# Reading the interface between a minibinder and an mRNA interferase

The starting design was an 86-residue helical minibinder set against an mRNA interferase. All structures and binding outcomes here were computed from models, not measured.

Target sequence: MVATGRGSMGKTISVVERGEVYLVRFDPVEGSEVGKTRPALIIQNDIANRTSPVTIVAAISSQFNPSHLYPTEVLIKAGEAGLTIDSVALFNQIRTLDKARLLSLLGKIEPQTMLEVERAIKISLGLLRRPAK

Starting binder sequence: QNFKREIKRLIRQYERVFREEQRSGGDSRRSRRIRRKYRRLLRDAKRLLRRIRQYFRENPEAAQDPYNIYIKRNAETFIEYLEMKV

The predicted pose of the binder on its target:
């Protein structure tokens, strides 16, 4: 036990980059469970990633319908970004969270996947523009 | 060309100036010095973005490469942050 407060000793401001996938401790959703640990994709820009104590993520789930991906879902294949099974990034589950909730870096998505992510973010936020021609 | 390394270097410099600004207590000399540092970063970031754009014009395939698109977006976002500081 250290003489200083546990909160200040337990916080580490890490450098994160957009496109990285971390194991993240999420707060419980409905019910009294302890925070759930699952992967999440960093989507905040790298300027804020260096200067803010928070970042912006999209949750990643292995529970999805492979025959019916929503436009707000992006497939991340097993082996990409340190994921061991096919998973989806969920852009209907965008969250701001404290960097202290980032537990370990799993990897980084490929540049092609990053373009799909950008499109899915735009769709989720109603920002997609389609060419008239 | 290693635009990724260049943009990362500039963003790290921005972070250092940002931290210096946070520690500033409103001293007018420090505020002017900090603003000059941001102006320098803005010039450098704009120069980098111009070099990226020229490279894309000379190399159209590079303009469609997801890696290069991301780097260009990062530079554009960086300039938005810097313009609010000067």
């Amino acid at each position: 036990m250290v003489a200083t407060g546990r909160g200040s000793m337990g916080k580490t401001i890490s450098v994160v980059e957009r496109g990285e996938v971390y194991l993240v401790r999420f707060d419980p959703v409905e019910g009294s469970e302890v925070g759930k640990t699952r992967p999440a994709l960093i989507i905040q820009n790298d300027i804020a990633n260096r200067t803010s104590p928070v970042t912006i993520v999209a949750a990643i789930s292995s529970q999805f319908n492979p025959s019916h991906l929503y436009p707000t879902e992006v497939l991340i294949k097993a082996g990409e970004a340190g994921l061991t099974i096919d998973s989806v990034a969920l852009f209907n589950q965008i969250r701001t969270l404290d960097k202290a909730r980032l537990l370990s870096l799993l990897g980084k998505i490929e540049p092609q996947t990053m373009l799909e992510v950008e499109r899915a973010i735009k769709i989720s936020l109603g920002l997609l523009r389609r060419p008239a021609k | 060309q290693n635009f990724k390394r260049e943009i990362k270097r500039l963003i790290r410099q921005y972070e250092r100036v940002f931290r210096e600004e946070q520690r500033s207590g409103g001293d007018s000399r420090r505020s002017r010095r900090i603003r000059r540092k941001y102006r320098r970063l803005l010039r450098d970031a704009k120069r980098l973005l111009r070099r990226i754009r020229q490279y894309f014009r000379e190399n159209p395939e590079a303009a469609q490469d997801p890696y290069n698109i991301y780097i260009k977006r990062n530079a554009e976002t960086f300039i938005e942050y810097l313009e609010m500081k000067v």

The binder presented helices 1 and 4 to the target. Its I11, Y14, T77, F78 and Y81 gathered around target I47, while its R12, E15, F18 and R19 met target R50 or T51. Binder P66, Y67, I69, Y70 and R73 covered the target helix spanning P111 to E118.

Each variant was made from, and compared with, the best design so far, called the parent. Substitutions always refer to the binder.

## 1. Y14->V

Binder Y14 lay against target I47 and T51. Carrying Y14->V, the binder was predicted to be greatly impaired in binding relative to the parent. Valine only grazed target I47 and lost T51, so it was probably too short to replace the ring. The parent was kept.

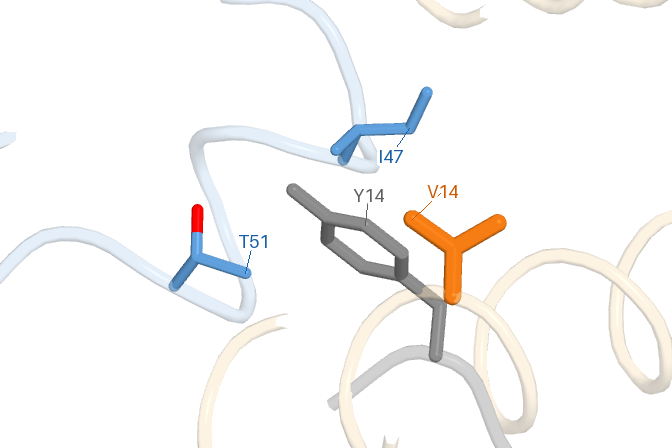
Y14->V beside target I47 and T51, with the old side chain gray, the new one orange and target residues blue. In every panel, a dashed line is a polar contact in that particular model; only those that persist from model to model count as bonds in the text.

## 2. D27->G + S28->G + N74->D

Binder D27 and S28 had no stable target contacts, and N74 just brushed target D46 and I47. Adding these substitutions made little difference to predicted binding, and they were dropped. The glycines made no lasting contact, and D74 sat near the similarly charged target D46, apparently at little cost.

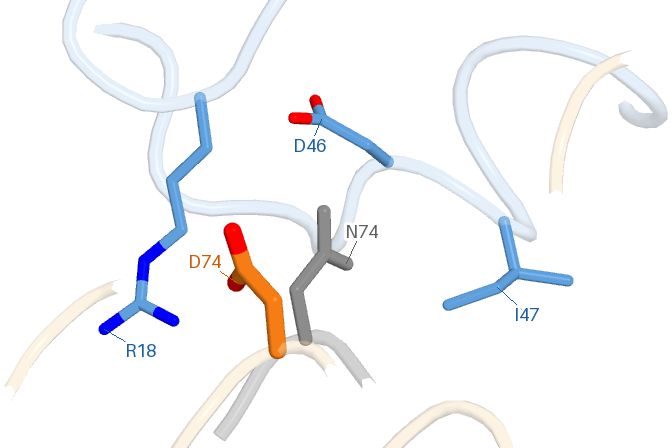
N74->D with target R18, D46 and I47.

## 3. Q54->R

Binder Q54, on helix 2, lay outside the interface. The binder bearing Q54->R was predicted to engage the target about as tightly as the parent. Arginine found no partner either, which likely explains the result, and it was not retained.

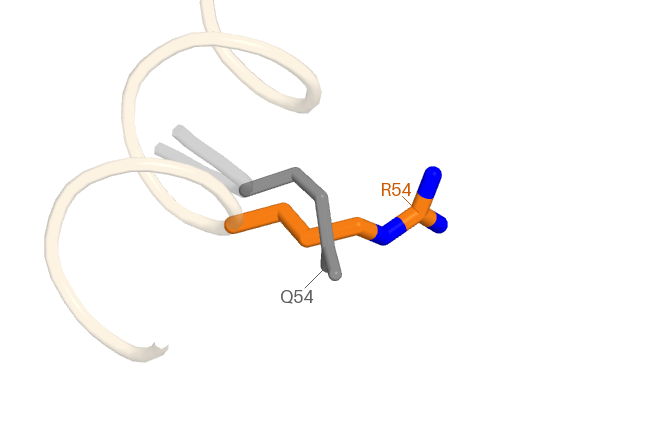
Q54->R, with no target residue near enough to draw.

## 4. E15->D + N74->Y + T77->Y

Binder E15 formed a salt bridge with target R50, N74 skimmed target D46 and I47, and T77 rested on target N45 and I47. Carrying all three substitutions, the binder was severely impaired in computed binding, so the parent stayed. The variant could not be placed reliably. Two added rings may have crowded the interface, but no contacts were available to confirm this.

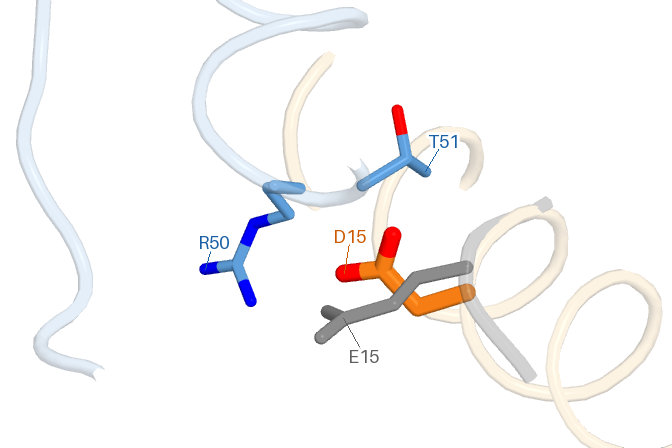
E15->D, overlaid on the parent's pose, with target R50 and T51.

## 5. Y81->V

Binder Y81 hydrogen-bonded to target N45 and packed against both it and target I47. Adding Y81->V was expected to make binding weaker, and it was discarded. Valine scarcely reached target I47, and binder T77 lost that contact too. Tyrosine's reach and hydroxyl may both have mattered.

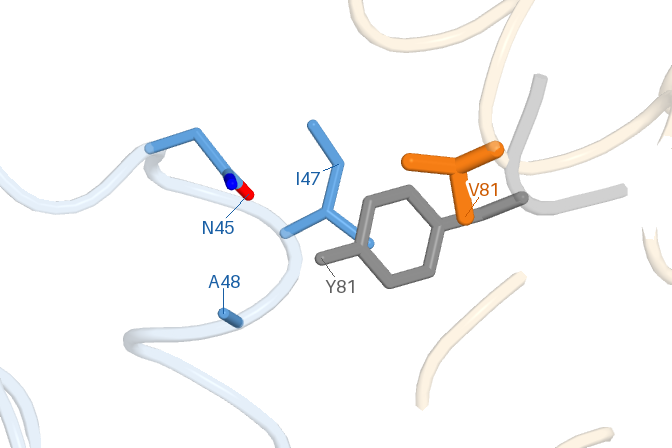
Y81->V with target N45, I47 and A48.

## 6. I11->N + E15->V + T77->V

Binder I11 touched target I47 and R50, E15 paired with target R50, and T77 met target N45 and I47. In the model, this variant engaged the target far less tightly than the parent, which remained. N11 kept only target I47, V77 kept only target N45, and V15 touched target R50 without a salt bridge. Thinner central packing was a plausible cause, though no single substitution could be blamed.

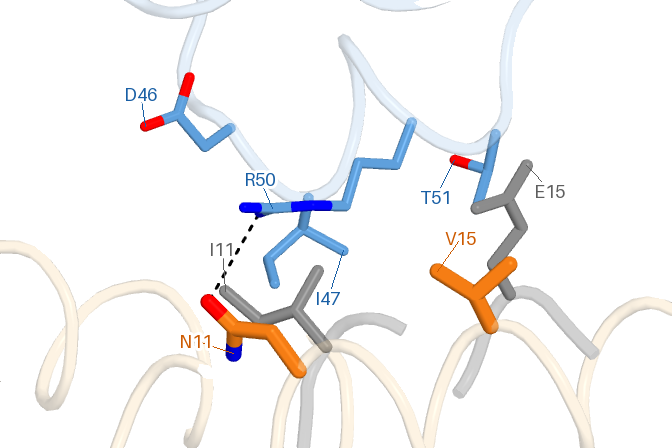
I11->N + E15->V with target D46, I47, R50 and T51.

## 7. N74->K

Binder N74 made only glancing contact with target D46 and I47. Carrying N74->K, the binder was impaired in predicted binding, and the parent stood. Lysine nevertheless packed against target D46 and formed a salt bridge with it. The contacts did not explain the loss, a reminder that a new charge pair guarantees nothing.

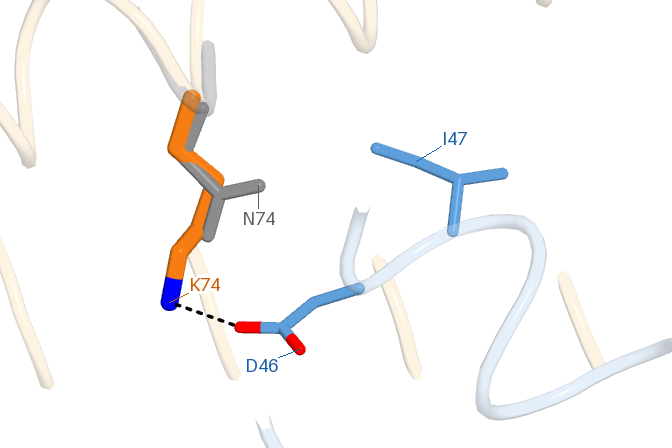
N74->K with target D46 and I47.

## 8. I11->S + R12->E + F78->W

Binder I11 and F78 both contacted target I47, while I11 and R12 lay against target R50. Adding these substitutions was predicted to make binding much weaker, and the variant was set aside. S11 hydrogen-bonded to target R50 but lost target I47, E12 hardly reached target R50, and W78 stayed on target I47. Lost hydrophobic packing at position 11 or extra bulk at 78 could have been responsible.

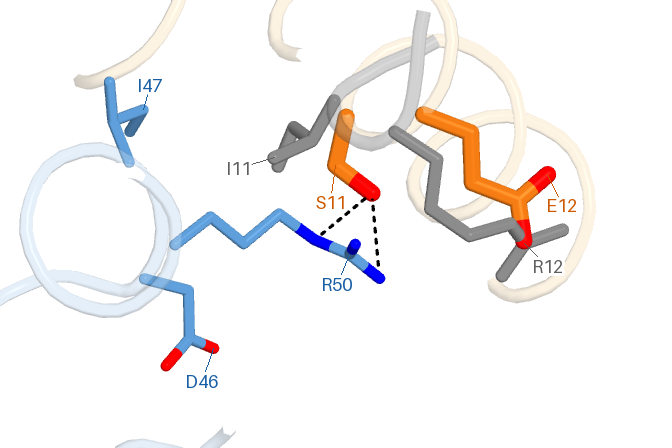
I11->S + R12->E with target D46, I47 and R50.

## 9. R12->E + F78->L + M84->A

Binder R12 held its positive charge against target R50, F78 touched target I47, and M84 had no regular target partner. The binder bearing these substitutions was predicted to engage the target more tightly and became the new parent. E12 formed a salt bridge with target R50, L78 still met target I47, and A84 stayed clear. Binder K8 lost its salt bridge to target E17.

Turning repulsion into attraction probably helped, but R12->E was never tested alone. It also appeared in variant 8 without forming this bridge, so its value may depend on its neighbors.

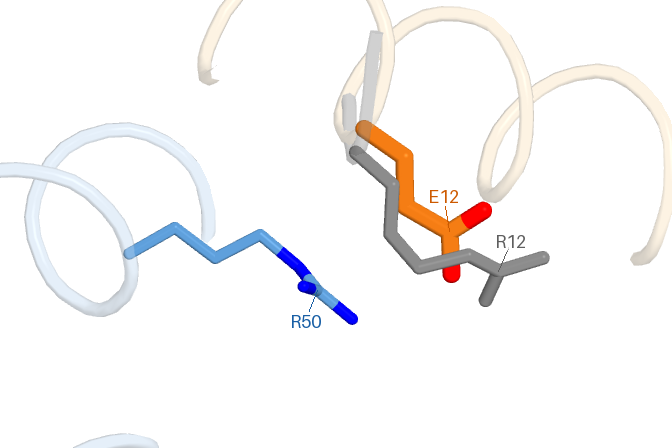
R12->E with target R50.

## 10. F18->Y

Binder F18 rested on target T51. Carrying F18->Y, the binder was essentially unchanged in modelled binding, and phenylalanine stayed. Tyrosine made the same contact, suggesting that its hydroxyl added little.

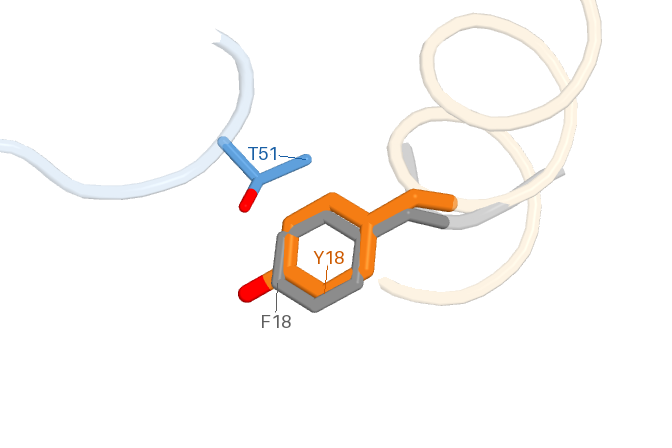
F18->Y with target T51.

## 11. K8->D + Y70->K + R73->N

Binder K8 now grazed target R50, Y70 lay on target R18 and M114, and R73 formed a salt bridge with target E118. Adding these substitutions weakened predicted binding, so none was kept. D8 had no stable contact, and N73 barely reached target E118. K70 hydrogen-bonded to the backbone of target R18 but approached the positive target K108. The lost packing, broken bridge and new repulsion may each have contributed.

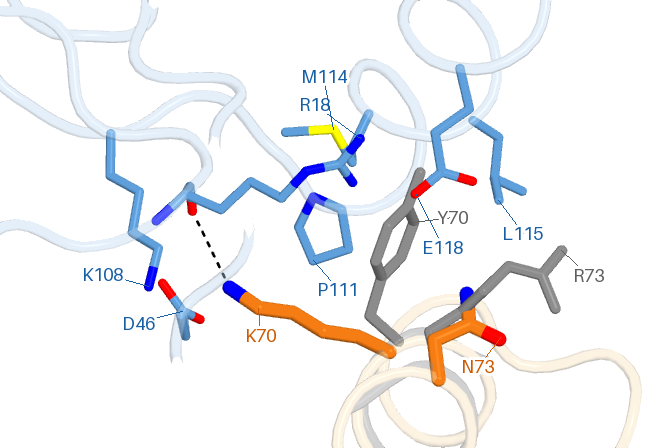
Y70->K + R73->N with target residues including R18, K108, M114 and E118.

## 12. E15->D + R73->E + N74->D

Binder E15 and R73 paired with target R50 and E118, respectively, and N74 lightly touched target D46 and I47. This variant was computed to engage the target less tightly than the parent and was rejected. D15 touched target R50 and T51 without a salt bridge. E73 gained one with target R18 but lay near target E118, while D74 lay near target D46. Acids facing acids may have outweighed the new pairing.

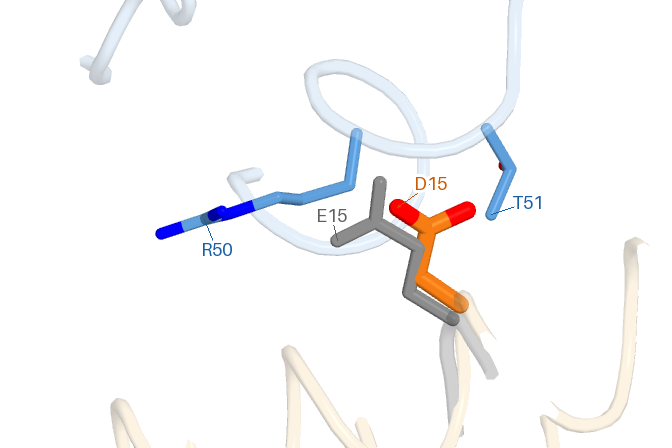
E15->D with target R50 and T51.

## 13. R19->N

Binder R19 hydrogen-bonded to the backbone of target R50 and leaned on target T51. Carrying R19->N, the binder was about unchanged in predicted binding, and the parent was retained. Asparagine lost both contacts, while binder R73 gained packing against target E118. The lost contacts were presumably minor or offset.

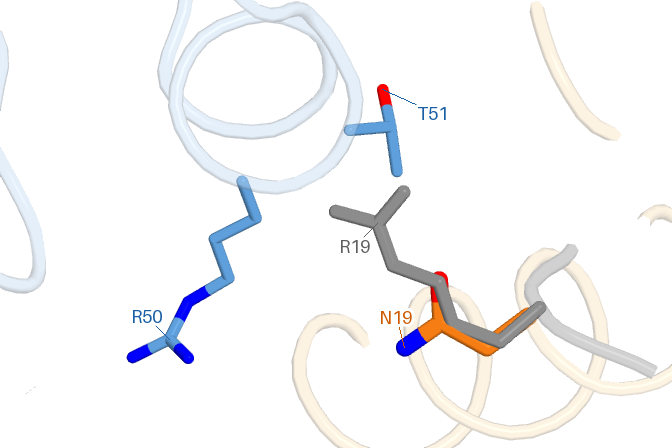
R19->N with target R50 and T51.

## 14. Y70->L

Binder Y70, on helix 4, contacted target R18 and M114. Adding Y70->L was expected to make binding tighter, and this variant became the parent. Leucine gave up target R18 and settled against target P111, M114 and L115. As the only substitution, it earned the credit, probably because a compact, branched hydrocarbon fitted this nonpolar patch better.

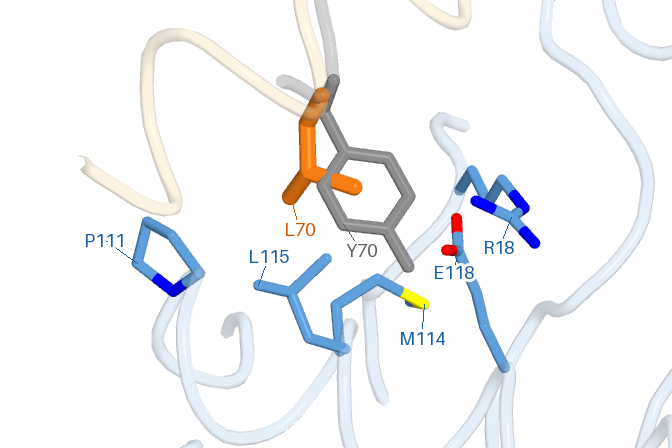
Y70->L with target R18, P111, M114, L115 and E118.

## 15. K8->P

Binder K8, on helix 1, only brushed target R50. The binder bearing K8->P was modelled as engaging the target about as tightly as the parent, which stayed. Proline made no lasting contact. It often disrupts helices, but any such cost was not evident here.

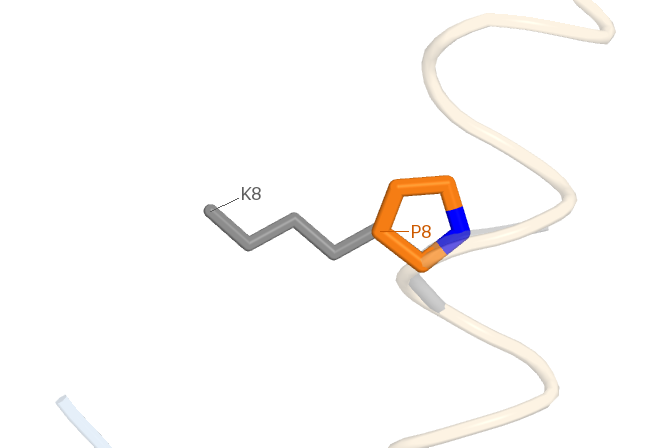
K8->P, with the parent overlaid on the new pose and no target residue near enough to draw.

## 16. E12->Q + T77->Y + L78->V

Binder E12 paired with target R50, T77 touched target N45 and I47, and L78 also met target I47. Carrying these substitutions, the binder was impaired in computed binding, and they were dropped. Q12 lost the salt bridge, Y77 retained only target N45, and V78 still reached target I47. The result fitted a role for the charge pair, although altered packing could also explain it.

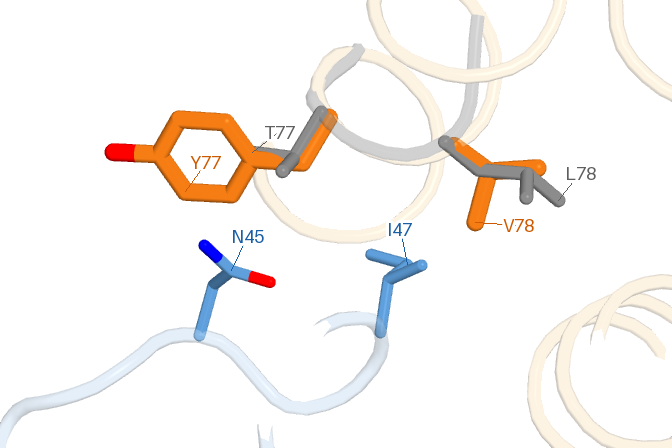
T77->Y + L78->V with target N45 and I47.

## 17. E15->A

Binder E15 lay against target R50 and T51, forming a salt bridge with the arginine. Adding E15->A left predicted binding about the same, and the parent was kept. Alanine only skimmed both residues. This bridge seemed dispensable, perhaps because binder E12 already paired with target R50.

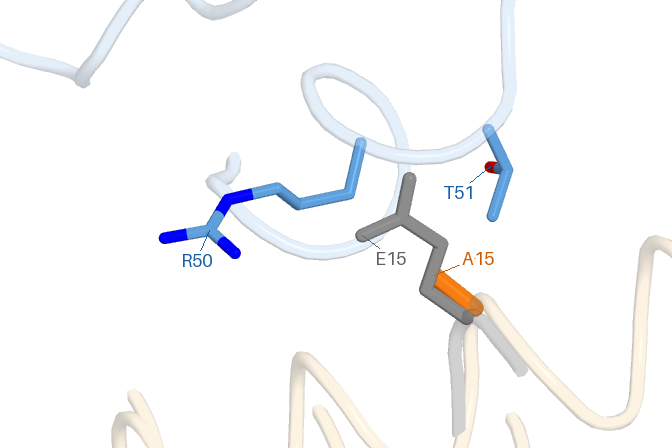
E15->A with target R50 and T51.

## 18. F18->M + P66->V + Y81->K

Binder F18 touched target T51, P66 sat against target P111, Q112 and L115, and Y81 met target N45 and I47. The binder bearing these substitutions was predicted to engage the target far less tightly, and the parent remained. No trustworthy pose emerged, leaving the cause unresolved, though variant 5 made the loss of Y81 a reasonable suspect.

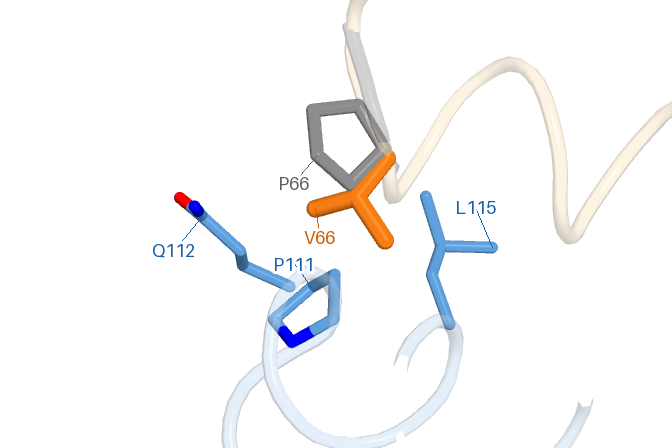
P66->V, overlaid on the parent's pose, with target P111, Q112 and L115.

## What the target wants from a binder

The best design was variant 14, carrying R12->E + Y70->L + F78->L + M84->A. Its interface was confidently modelled, and its predicted binding was far better than the starting design's.

Final binder sequence: QNFKREIKRLIEQYERVFREEQRSGGDSRRSRRIRRKYRRLLRDAKRLLRRIRQYFRENPEAAQDPYNILIKRNAETLIEYLEAKV

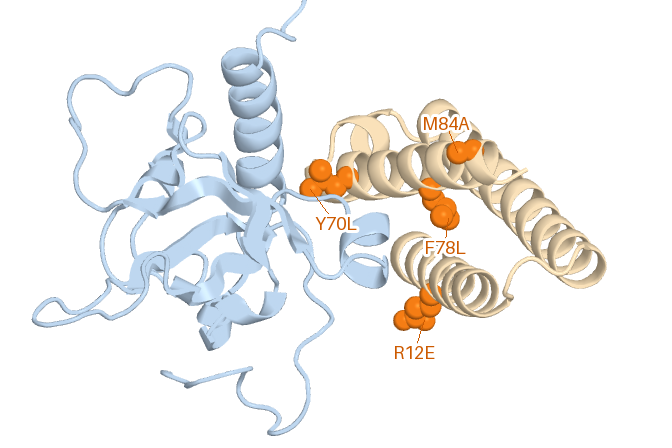
The final complex, with the target pale blue, the binder pale orange and side chains that differ from the start as orange spheres.

The predictions favored a largely hydrophobic cluster around target I47, built from binder I11, Y14, T77, L78 and Y81. Evidence was clearest for the tyrosines at 14 and 81, since the other positions changed only in combination. On the target's P111, M114 and L115 patch, they favored leucine at binder position 70, alongside P66, Y67 and I69.

Less directly, they favored complementary charges: glutamate at binder position 12 facing target R50, and arginine at 73 facing target E118. Binder positions 8, 15, 19 and 54 each tolerated a marked change.

The predictions argued against valine at binder positions 14 or 81 and lysine at 74. They also disfavored combinations that put a small polar residue at 11, tyrosine at 77, or asparagine or glutamate at 73.